The target is a bacterial HMA domain-containing protein.

Target sequence: MNEIVLSVTGMTCGGCVNSVTKVLTALPGVKTADVTLTPGQARVTYDPARVARAAMVQAIVNAGFGVTD

Starting nanobody, numbered sequentially along the chain: QVQLVESGGGLVQAGDSLRLSCAASGRTGDYYNMGWFRQALGKEREFVAVINWFGSRTYYTDSVKGRFTISRDNAKNTVYLQMNSLKPEDTAVYYCARPVWNFFTGRLIPEGETYWGQGTQVTVSS

A model of the two together, with the target as the first chain:
């Protein structure tokens, strides 16, 4: 299991946090997603053989939010 | 701060084409969605088109489908709106935006943090 922290932009409330959490945990290979507003971040525990950073970024962006490096 | 600057508006005749550009500057982040909205005189601002960062998903309001095309060039931090077969009903101020748009549901998230440009006037005469 690996862990990654993604910086997420555009979230302003708990509903936004729930949306990001939902799309991340729906990815095959993601075990947990701990999403916060302050700072705007997603801490993801995942199986690197099944899912990569790129899929997580795509899910967040398609849910409506941004990701910064 | 994110700054969005529109260009390409003007006065044209019905049936003409225009291409709007929107350049993003300032600290914008690496991955974000972009869109176009418009506001005609005396009306509320309405959604026109949106594109995800990857260029792989787009949505259009029904009245512009088949006539308008949204695209982006991420190397230039620029989004475009190609407007073909323009009608007088397309007359409006066109705003570039960085909206919080859910591509799974096809809806704007109104609580999300949205950035707006200053707008560019498009006038289509009959």
């Amino acid at each position: 299991m690996n862990e990654i922290v993604l910086s997420v932009t555009g979230m302003t409330c708990g509903g936004c946090v729930n949306s990001v959490t939902k799309v991340l945990t729906a990815l095959p290979g993601v075990k947990t997603a701990d999403v916060t507003l302050t700072p705007g971040q997603a801490r993801v525990t995942y199986d690197p053989a099944r899912v990569a950073r790129a899929a997580m970024v795509q899910a967040i962006v398609n849910a409506g939010f941004g990701v910064t490096d | 701060q994110v700054q969005l600057v529109e260009s390409g508006g003007g006065l044209v005749q019905a049936g003409d084409s225009l291409r709007l550009s929107c350049a993003a500057s300032g600290r914008t982040g690496d991955y974000y969605n972009m869109g176009w909205f418009r506001q005609a005189l005396g009306k509320e601002r309405e959604f026109v088109a949106v594109i995800n960062w990857f260029g792989s998903r787009t949505y259009y309001t029904d009245s512009v489908k088949g006539r308008f095309t949204i695209s982006r060039d991420n190397a230039k931090n620029t989004v475009y709106l190609q407007m073909n077969s323009l009608k007088p009903e397309d007359t409006a101020v066109y705003y570039c935006a960085r909206p919080v748009w859910n591509f799974f549901t096809g809806r704007l998230i109104p609580e999300g943090e949205t950035y707006w440009g200053q707008g560019t006037q498009v006038t289509v005469s009959s």

All structures and effects described here come from computation, not from experiment.

N52L with I109L is predicted to diminish binding sharply relative to the starting design, which remains the template. In the template, N52 of CDR2 hydrogen-bonds to target N62, and I109 of CDR3 rests against target F65. The mutant has no reliable pose. Leucine cannot make the side-chain hydrogen bond and branches differently from isoleucine, so either substitution could be responsible.

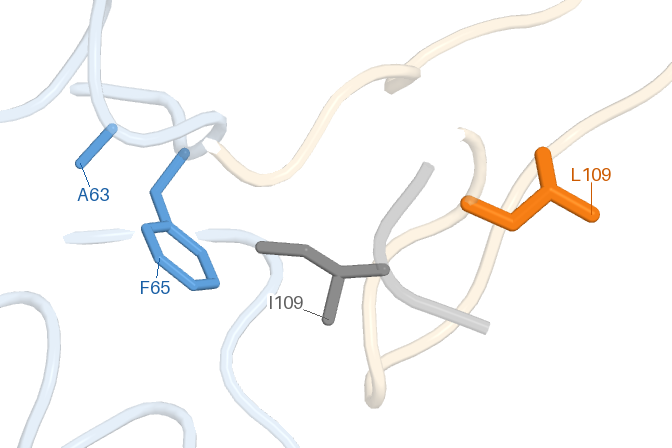
I109L near target A63 and F65, overlaid on the template's pose, with the old side chain gray, the new one orange and target residues blue. Each close-up shows one of several predicted models, with close polar atoms joined by dashes; only those that persist from model to model count as bonds in the text.

The CDR3 mutant V100I/F103W badly underperforms in silico and is dropped. V100 normally lies against the target's G64–F65 loop, while F103 both contacts target N62 and shares a backbone hydrogen bond with it. Both replacements are larger and may crowd the interface, though the mutant cannot be placed well enough to tell.

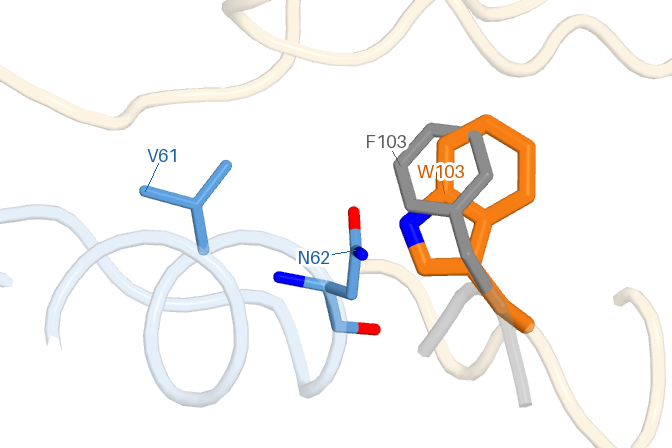
F103W by target V61 and N62, overlaid on the template's pose.

Combining N33L, V100L and N102A is expected to hurt greatly, so the template stands. N33 of CDR1 hydrogen-bonds to the backbone of target V61, which a leucine side chain cannot do. The mutant also enlarges V100 and trims N102, which sits against target A63. No dependable pose emerges.

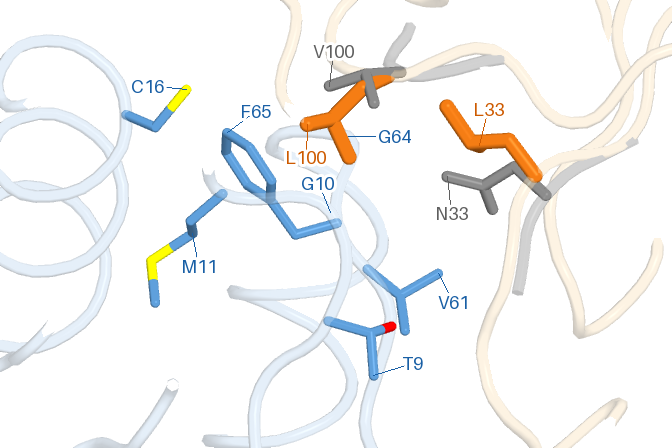
V100L and N33L overlaid on the template's pose, with target residues including G10, V61, G64 and F65.

R57W, F104G and E113R together are predicted to boost binding, and this mutant becomes the template. Binder R57 in CDR2 only grazes target N62, and W57 finds no stable partner. G104 gives up the phenylalanine's packing on target N62 and A63. R113 keeps the glutamate's contact and backbone hydrogen bond with target G10. These contacts do not explain the gain.

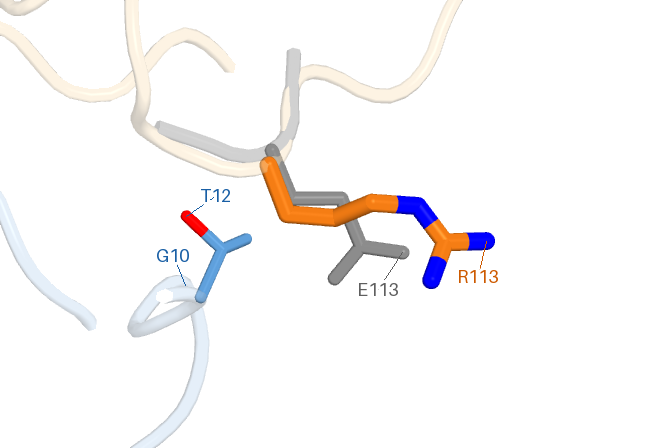
E113R beside target G10 and T12.

W101F with the reversion R113E outperforms the template in silico and replaces it. Either aromatic residue at binder position 101 merely brushes target N62, A63 and G64. Position 113 holds target G10 with either charge, as suits a bond made through the backbone. Binder E111 loses its packing on target C13, so the source of the improvement is unclear.

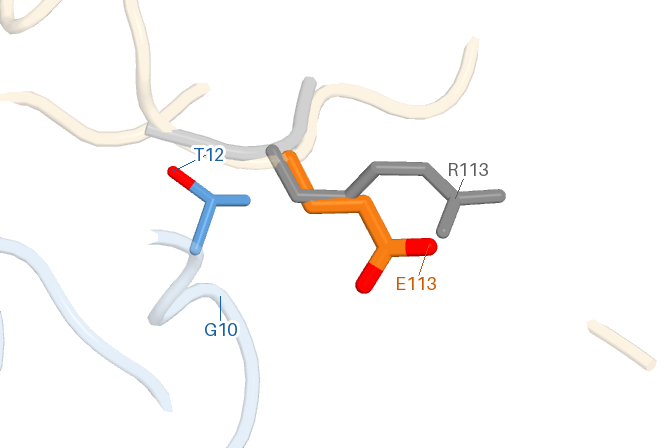
R113E beside target G10 and T12.

The triple mutant F101D/N102S/E113S is predicted to be highly damaging and is not kept. It puts a charge where F101 skims the end of the target's helix, and shortens the side chains next to target A63 and G10. Burying an aspartate could be costly, but without a trustworthy pose this remains a guess.

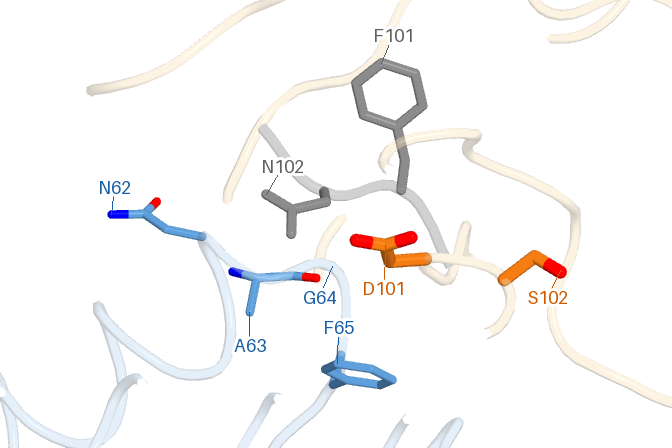
F101D and N102S near target N62, A63, G64 and F65.

D30N plus Y31F, both in CDR1, is expected to hurt severely, leaving the template unchanged. D30 leans on target T68. Y31 lies against target V57 and V67 and pairs its backbone with V67 on a strand. The mutant removes just a charge and a hydroxyl, yet has no reliable pose, a result these contacts do not readily explain.

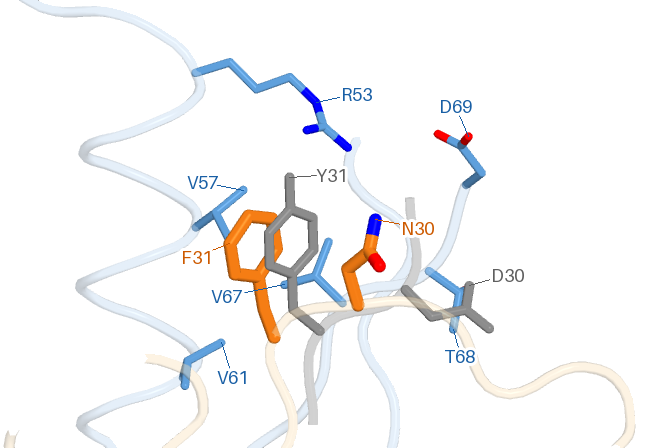
Y31F and D30N overlaid on the template's pose, with target residues including V57, V67 and T68.

V100T, F103H and G112T together fall far short of the template in silico and are discarded. V100 by now touches target G10 as well as G64 and F65, and threonine brings a hydroxyl into that spot. Histidine is more polar than F103 against target N62, and T112 adds bulk where glycine skirts target G10 and T12. Any of these might explain why the pose becomes uncertain.

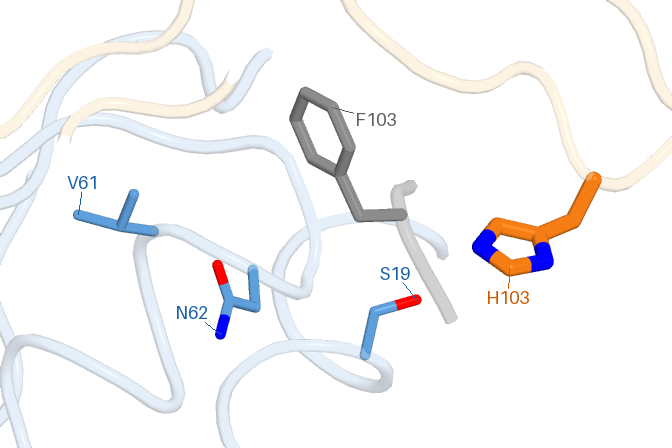
F103H near target S19, V61 and N62, overlaid on the template's pose.

Pairing Y31F with F101M is predicted to diminish binding greatly, and the template is retained. The mutant alters the ring against target V57 and V67 and swaps the lightly touching F101 for a flexible chain, with no credible pose resulting. The recurrence of Y31F hints that the hydroxyl matters, though it is never removed alone.

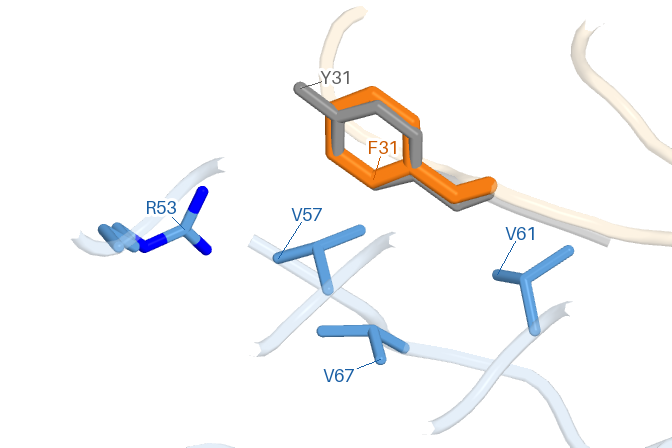
Y31F among target R53, V57, V61 and V67.

T28I/F103N/G104I is expected to hurt substantially and is set aside. T28 and G104 have only glancing contact with target D69 and N62, respectively, whereas F103 sits firmly on N62. The mutant cannot be positioned reliably. Loss of the ring is a plausible cause, as is strain from a β-branched residue replacing glycine in CDR3.

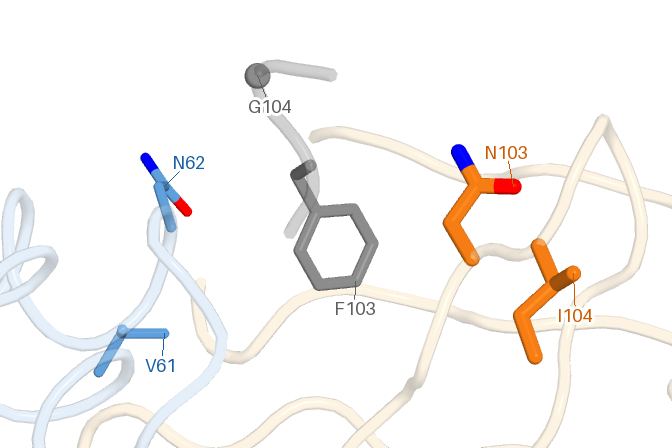
F103N and G104I near target V61 and N62, overlaid on the template's pose.

With G29L, F103M and G104S, the design again underperforms heavily in silico, so none is adopted. G29 and G104 lie just beside target V67–D69 and N62, respectively, and replacing glycines may restrict the loops. Methionine is hydrophobic but lacks the flat face F103 offers target N62. The resulting pose is too uncertain to separate these effects.

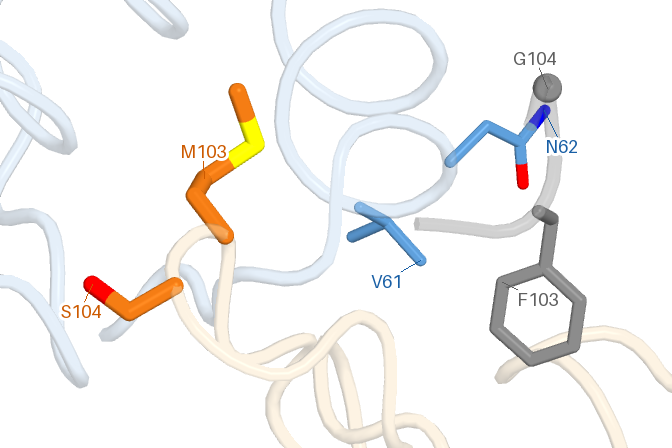
F103M and G104S near target V61 and N62, overlaid on the template's pose.

G104F with E113Q is predicted to be advantageous and becomes the template. Where glycine hardly reaches target N62, the restored phenylalanine packs against target V23, N62 and A63, all in helices. Binder W57 now also settles onto target N62, while Q113 preserves the backbone hydrogen bond and contact with target G10. The added aromatic packing probably helps, although an earlier mutant improved while losing F104, and Q113 may contribute.

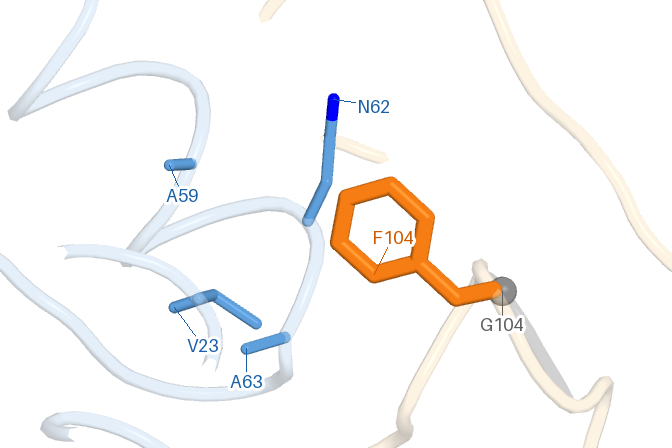
G104F among target V23, A59, N62 and A63.

G29K with V100S is predicted to be very damaging and is not carried forward. K29 reaches target D69, which glycine only brushes, and binder I109 picks up contact with target G64. S100, however, loses the valine's packing on target G10, G64 and F65, keeping only a faint touch on the glycines. That loss likely outweighs the new contacts, though replacing G29 may have its own cost.

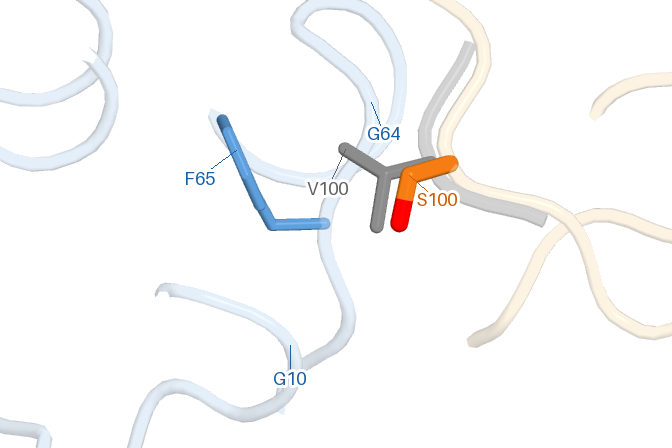
V100S facing target G10, G64 and F65.

The mutant N33L/V100N is expected to hurt considerably, and the template holds. It removes the side-chain hydrogen bond to the target's V61 backbone and puts a polar amide where valine meets target G10, G64 and F65. No convincing pose is found, consistent with position 33 needing polarity and position 100 a compact hydrophobe.

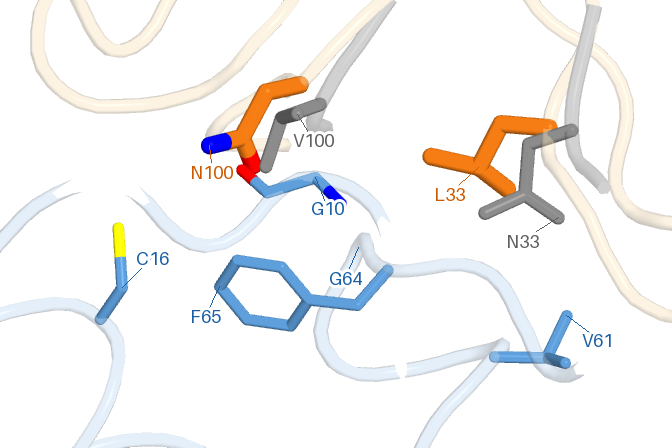
V100N and N33L overlaid on the template's pose, with target residues including G10, V61, G64 and F65.

G29M and Y31W together underperform by a wide margin in silico and are rejected. Both add bulk to CDR1, one beside target V67–D69 and the other against target V57 and V67. The mutant's placement is unreliable, but a reshaped loop could disturb the backbone pairing with target V67.

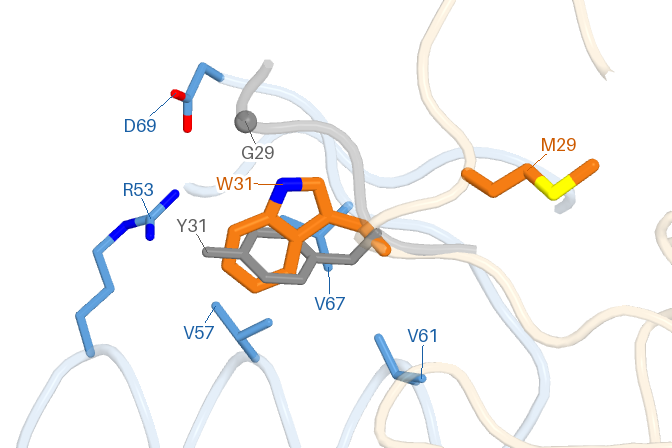
Y31W and G29M overlaid on the template's pose, with target residues including V57, V67 and D69.

F54Y/F103V/G112A is predicted to diminish binding steeply, so the template is kept. F54 of CDR2 lies on target Q58 and V61, where tyrosine adds a hydroxyl. Valine removes the ring against target N62, and alanine adds a methyl near target G10 and T12. Lacking a dependable pose, the mutant does not reveal which matters most.

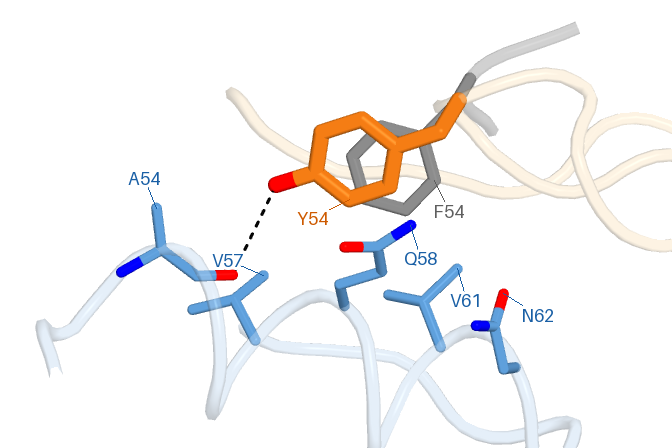
F54Y near target A54, V57, Q58, V61 and N62.

The best design is the template that emerges from G104F/E113Q. It differs from the start by R57W, W101F and E113Q, has a confidently modelled interface, and is predicted to bind far better.

Final sequence: QVQLVESGGGLVQAGDSLRLSCAASGRTGDYYNMGWFRQALGKEREFVAVINWFGSWTYYTDSVKGRFTISRDNAKNTVYLQMNSLKPEDTAVYYCARPVFNFFTGRLIPEGQTYWGQGTQVTVSS

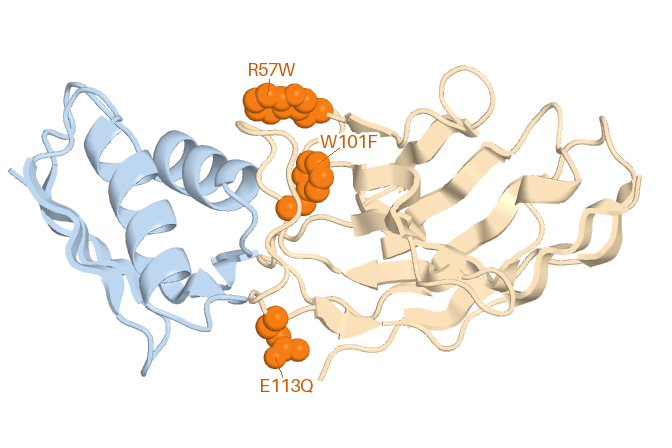
The final complex, with the target pale blue, the binder pale orange and side chains that differ from the start as orange spheres.

The predictions favor a binder that covers the target's V57–A63 helical stretch with aromatic side chains: Y31 on target V57 and V67, F54 on Q58 and V61, W57 and F103 on N62, and F104 on V23, N62 and A63. Small amides complete this surface, with binder N33 and N52 hydrogen-bonding to target V61 and N62, and N102 resting on A63. The target's G10, G64 and F65 appear to suit valine at binder position 100, with I109 alongside. Backbone hydrogen bonds tie binder Y31, F103, E111 and Q113 to target V67, N62, T12 and G10, respectively. Position 113 keeps its bond as glutamate, arginine or glutamine.

The predictions disfavor larger or polar residues at binder position 100, leucine at 33 or 52, and replacement of Y31, F103, G29 or G112. Because every mutant combines substitutions, these cautions are inferences from the combinations rather than effects isolated at single positions.